Mutating a nanobody against a nucleotidyl transferase domain

The surface covered by this nanobody ran from a leucine-rich helix across neighbouring strands to loops bearing charged side chains. It belonged to a polymerase nucleotidyl transferase domain-containing protein from Burkholderiaceae. Every structure and every effect described here was computed, not measured.

Target sequence: MRPSEALARHRVEVLRILDAAGVQSVRVFGSVARGEDTEESDLDLWIDAPPGFTLLDLGRLIADLKELLGVPVDIGTGFRTQRIADDVARDAKPLRVWLASMADGEGNAT

Starting nanobody: DVQLVESGGGLVQPGGSLRLSCAASESISHIFLMAWYRQGPGEQRELVAVINIYGETDYADSVKGRFTISRDNAKNMVYLLMSNLRPEDTAVYYCNRIGYEPWGQGTQVTVSS

Predicted complex (target, then binder):
Amino acid sequence: MRPSEALARHRVEVLRILDAAGVQSVRVFGSVARGEDTEESDLDLWIDAPPGFTLLDLGRLIADLKELLGVPVDIGTGFRTQRIADDVARDAKPLRVWLASMADGEGNAT
Amino acid sequence: DVQLVESGGGLVQPGGSLRLSCAASESISHIFLMAWYRQGPGEQRELVAVINIYGETDYADSVKGRFTISRDNAKNMVYLLMSNLRPEDTAVYYCNRIGYEPWGQGTQVTVSS
Repeated sequence: MRPSEALARHRVEVLRILDAAGVQSVRVFGSVARGEDTEESDLDLWIDAPPGFTLLDLGRLIADLKELLGVPVDIGTGFRTQRIADDVARDAKPLRVWLASMADGEGNAT
Repeated sequence: DVQLVESGGGLVQPGGSLRLSCAASESISHIFLMAWYRQGPGEQRELVAVINIYGETDYADSVKGRFTISRDNAKNMVYLLMSNLRPEDTAVYYCNRIGYEPWGQGTQVTVSS
């Protein structure tokens, strides 16, 4: 199953997991955001971590999403170096916007 | 698929040290979070140390102050320096990117007097 299909299928549960982790800003990027994902693709997410969010918390979040979605999940965050965050932000789409576009039909439509 | 090969385990006395190595078959320079896990007999695999792409680290409370994770992106290596080892650290140790299913064979660490 492609990461885009898994993400759309489990949208309610994905958002619940993110809310429970205290994550307020989540963006999808990479092949999913470009509409180019395959069954070999990872789900790439970028988050703004809340205060006190540890790397262990990040690891637990990744594991929970992998278990739910059944696809590899990678999550980046920009605590210290903006160069990587800026490159990601160029292509990234807010997850809630991306999910809304999938609910309305084709993935790139408003 | 990234293949990961763990090494450096062995038998050590309490208070001793070991350095574990994890060799990746592909570049890890853009993987955001790499980790060491361990699994004792009859237990589930547990996360003990993590390192992000920026070199920031975090540790489970049971190993904090005794274990040090590091990564060398140029060599595609992840390391775990374990110090002041205790019998409860006895386990098979695994390296992986977090959220990835394929596991290596692991490396056995045995701490006994």

Residues are numbered sequentially along each chain, not by an antibody scheme. In the starting model, the binder's L33, L47, V50 and I98 lay along the target helix, against L55, L56, L58, G59 and I62, while its R97 formed salt bridges with target D42 and D74. Each mutant was compared with the working design, the best one up to that point.

The first mutant was E101→W, in CDR3, where the glutamate had packed against target K66 and formed a salt bridge with it. The binder was predicted to hold the target just as tightly, and the working design stayed unchanged. Tryptophan kept the packing without the charge pairing, so either that salt bridge was worth little or the ring made up for it.

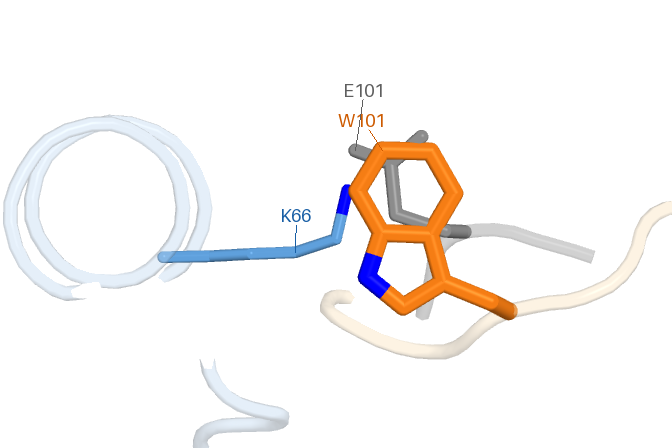
E101→W beside target K66, with the old side chain in gray, the new one in orange and target residues in blue. These views use one predicted model apiece and draw its polar contacts as dashes; the text goes by what most predictions agree on, which may be fewer bonds.

E56→Y, in CDR2, replaced a glutamate that formed a salt bridge with target R80. The computed interface became weaker, and the mutation was dropped. The mutant could not be placed reliably on the target, but lost charge pairing and added bulk were both plausible causes.

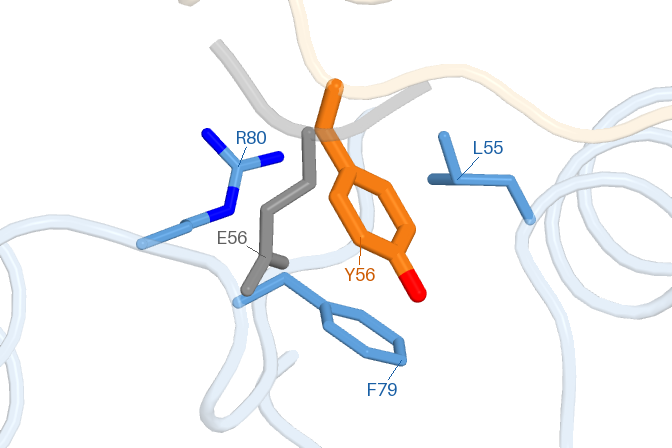
E56→Y with target L55, F79 and R80.

E56→R + G99→D changed the same glutamate along with a CDR3 glycine that grazed target I62, K66 and P72. Together they loosened predicted binding and were discarded. No dependable pose emerged. Arginine may have repelled target R80, or aspartate may have crowded the glycine's site, but the two effects could not be separated.

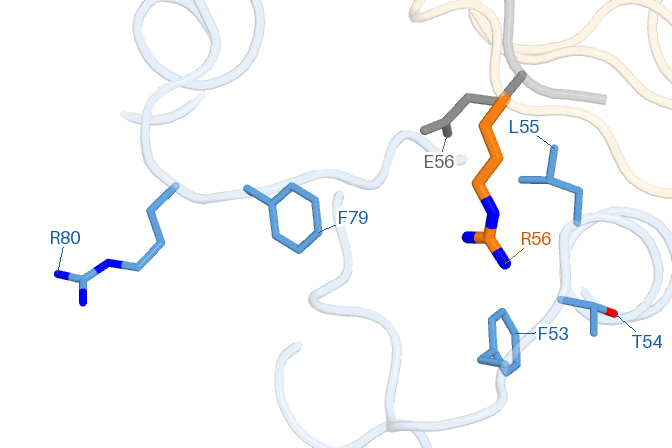
The E56→R mutation of this pair, with target L55, F79 and R80.

Y54→R altered a CDR2 tyrosine that only brushed target W46, T77, G78, R80 and I84. Its predicted effect was to weaken binding, so tyrosine stayed. The model settled on no clear arrangement, though a positive charge so near target R80 was a likely liability.

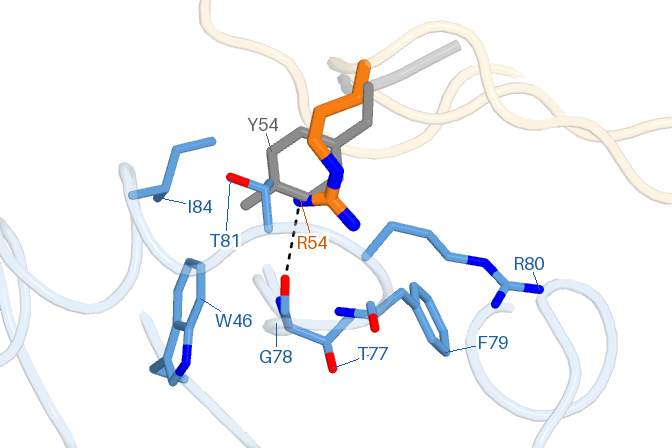
Y54→R among target W46, T77, G78, R80 and I84.

With Y54→E, which put an acid at that lightly engaged position, the binder was predicted to bind about as tightly, and the working design stood. The glutamate packed against target R80 without forming a salt bridge, which may be why the opposite charge brought no gain.

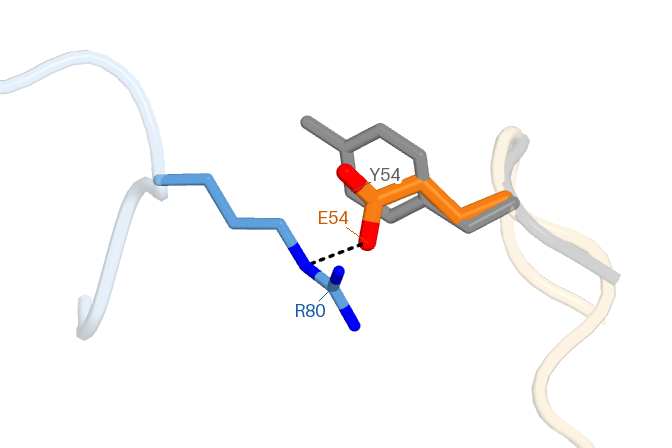
Y54→E beside target R80, with the earlier binder superimposed on the new pose.

Under Y54→Q, the neutral counterpart, the modelled interface was neither stronger nor weaker, and the mutation was not adopted. Glutamine also lay against target R80. The position apparently needed neither a ring nor a negative charge.

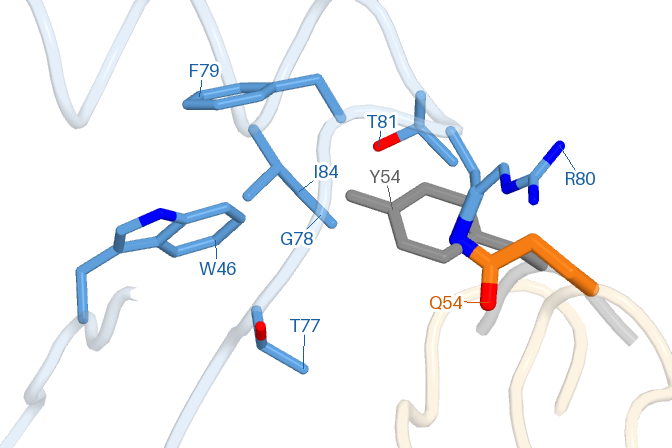
Y54→Q with target W46, G78, F79 and R80.

F32→L + D58→Q changed two loops at once. In CDR1, F32 had rested on target G76. In CDR2, D58 had hydrogen-bonded to target T54 and to the backbone of L55 and L56, while packing against both leucines. The pair loosened predicted binding and was set aside. Without a trustworthy pose, neither mutation could be singled out, although leucine might cover the flat surface at a glycine less well than a ring.

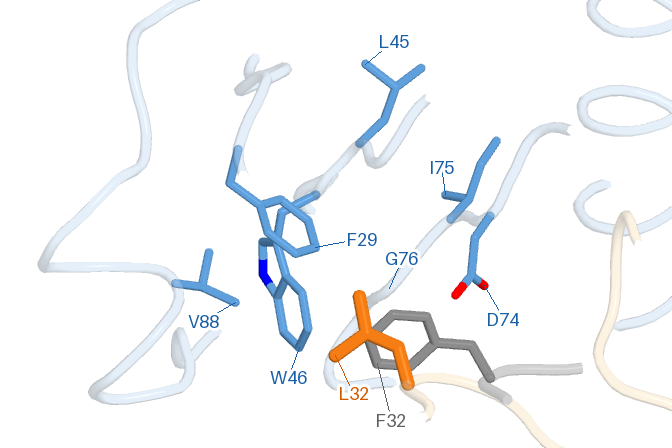
The F32→L mutation of this pair, with target W46, D74, I75 and G76.

D58→G removed that aspartate's side chain, and its hydrogen bonds, altogether. Predicted binding was left about as it was, and the working design kept D58. Glycine made only glancing contact with target L55 and L56. Perhaps the hydrogen bonds had only just repaid the cost of taking a carboxylate out of water.

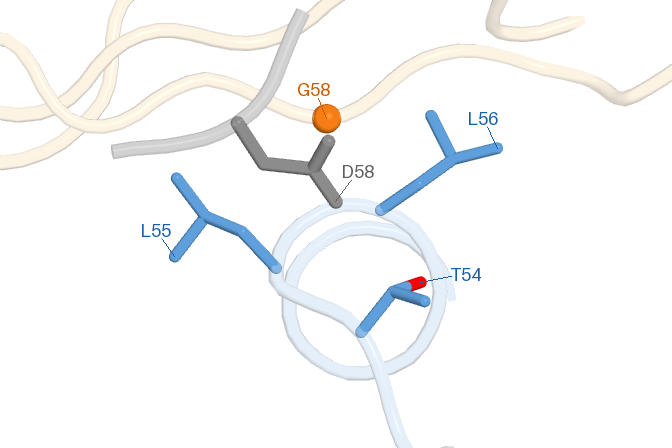
D58→G beside target T54, L55 and L56.

With E56→W, again replacing the partner of target R80, the binder was expected to bind less tightly, and glutamate was retained. The pose was once more uncertain. Every replacement tried here was both larger and no longer acidic, so size and charge remained competing explanations.

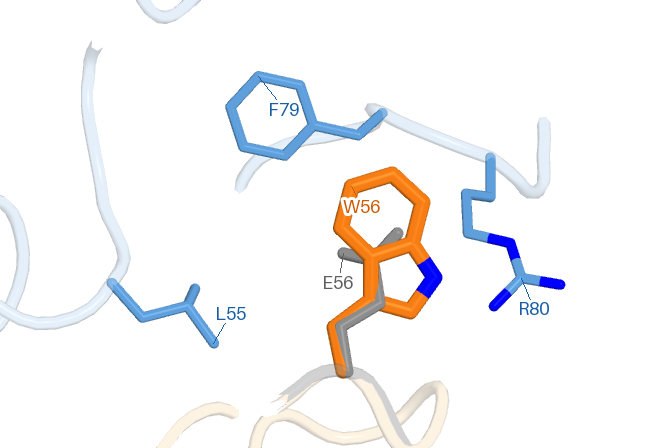
E56→W superimposed on the working design's pose, with target L55, F79 and R80.

I98→V + Y100→H came next, both in CDR3. I98 had packed on target G59 and I62, whereas Y100 had no consistent contact. The computed interface became much stronger, and this mutant became the working design. Valine kept the helix contacts, histidine packed against target P72, and G99 between them gained a backbone-to-backbone hydrogen bond with target V73. The smaller side chains may have let the loop settle against the strand edge, though neither mutation was tested alone.

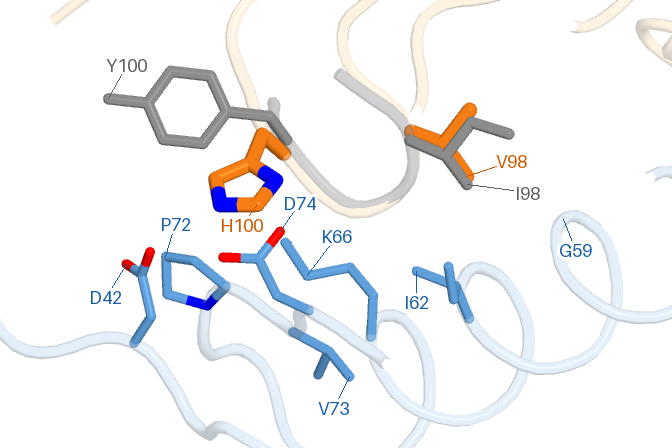
I98→V + Y100→H with target G59, I62, P72 and V73.

Introduced into this new working design, H100→G removed the ring that lay on target P72. It loosened predicted binding sharply, so histidine stayed. Glycine merely grazed target K66, and the backbone bond between binder G99 and target V73 disappeared. The histidine probably helped hold the loop in register, whereas consecutive glycines left it too flexible.

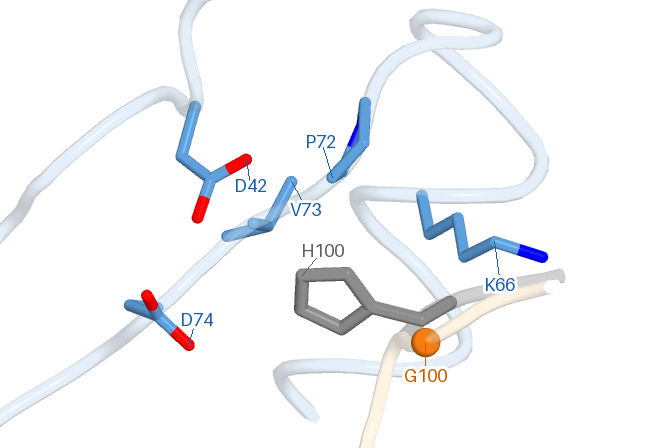
H100→G with target D42, K66, P72 and V73.

Y54→L revisited the tyrosine, which by now packed against target R80. The predicted effect on binding was negligible, and the mutation was not kept. Leucine only skimmed target F79, and the salt bridge between binder E56 and target R80 was lost. That bridge therefore looked dispensable in this design, making its loss a less convincing explanation for the earlier E56 results.

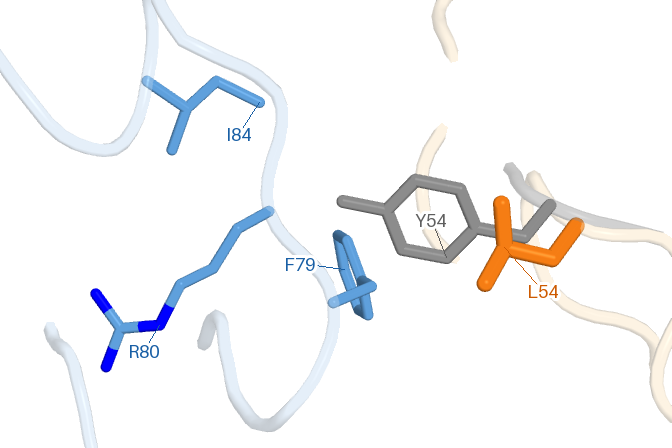
Y54→L with target F79, R80 and I84.

With N52→D, at a CDR2 asparagine that packed on target L55, the binder was predicted to bind more tightly, and this became the working design. Aspartate kept the same contact, and the gains appeared elsewhere: binder F32 reached target L58 and T77, and binder Y54 reached target I84. A small reseating of the loops was plausible, but the contacts did not reveal why the charge helped.

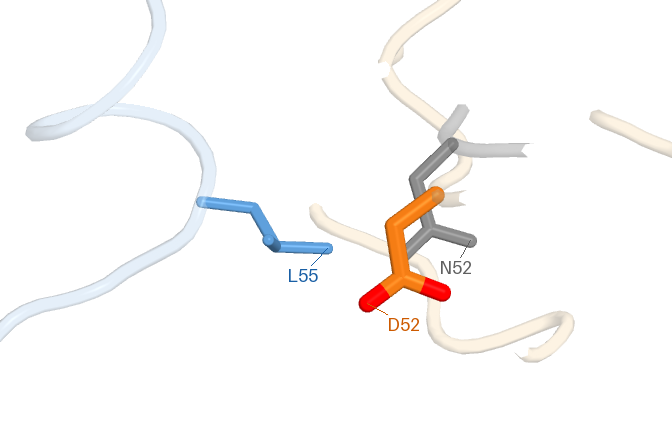
N52→D beside target L55.

V50→A trimmed a CDR2 valine that packed against target L55 and L56. The modelled interface became stronger, and the mutation was carried forward. Alanine touched only L55. Binder L33 now also reached that leucine, while binder D58 gained packing on target T54 and lost its hold on L56. The smaller side chain probably let the start of the helix nestle differently into the binder.

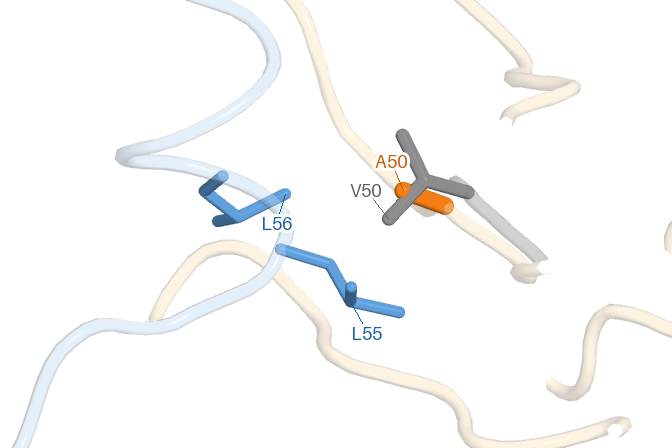
V50→A beside target L55 and L56.

G99→S added a side chain to the residue whose backbone paired with target V73. It greatly loosened predicted binding and was rejected. Serine packed on target I62 and K66 and hydrogen-bonded to the V73 backbone, but the backbone-to-backbone pairing was gone. Even a small side chain seemed to disturb the close approach that glycine allowed.

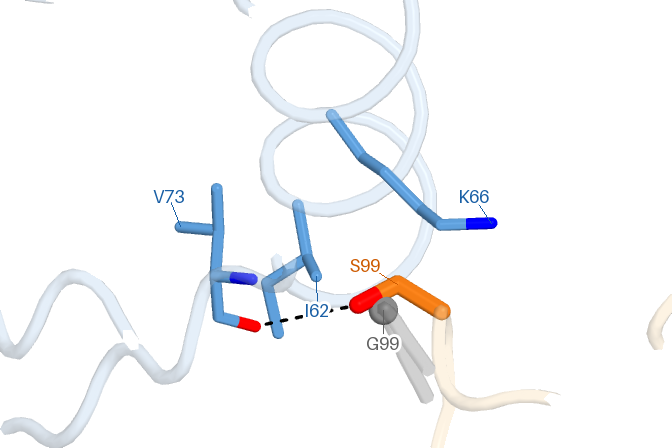
G99→S with target I62, K66 and V73.

L33→I + G99→K changed that glycine together with a CDR1 leucine that packed on target L55 and L58. The predicted effect was a severe weakening, and neither mutation was kept. No reliable pose was found. Given the serine result, a long positive side chain near target K66 was the obvious suspect, but isoleucine could also have contributed.

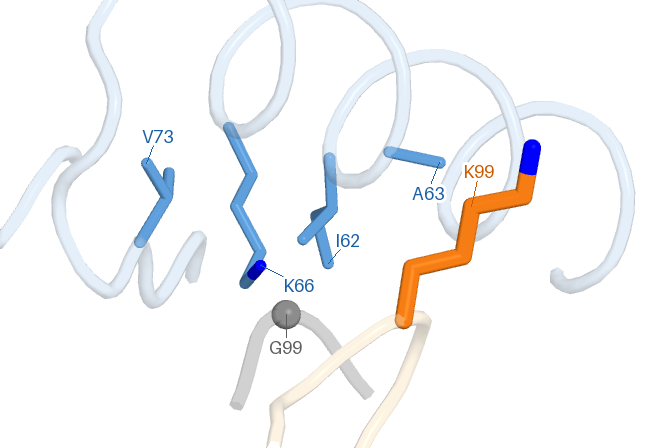
The G99→K mutation of this pair, superimposed on the working design's pose, with target I62, A63, K66 and V73.

The best design overall carried V50→A + N52→D + I98→V + Y100→H. It was predicted to bind far better than the starting nanobody, with a confidently modelled interface in which H100 also hydrogen-bonded to target D42.

Final nanobody: DVQLVESGGGLVQPGGSLRLSCAASESISHIFLMAWYRQGPGEQRELVAAIDIYGETDYADSVKGRFTISRDNAKNMVYLLMSNLRPEDTAVYYCNRVGHEPWGQGTQVTVSS

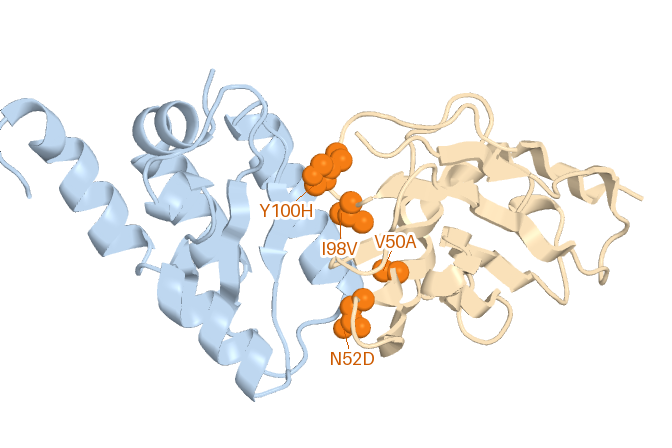
The final complex, with the target in pale blue, the binder in pale orange and the side chains that differ from the start as orange spheres.

For this target, the predictions favored a CDR3 lying close against the strand at target V73, with glycine at binder position 99 and histidine at 100 to meet target P72 and D42. They favored compact hydrophobic cover for the helix, from binder A50 and V98 alongside L33 and L47, and aspartate over asparagine at 52. The best model also kept binder F32 on target W46 and G76, and binder R97 paired with target D42 and D74, although neither was tested alone. Binder positions 54, 58 and 101 tolerated some substitution without gain. The things to avoid were a side chain at 99, glycine at 100, bulky aromatics in place of E56, and arginine at 54, next to the target's own R80.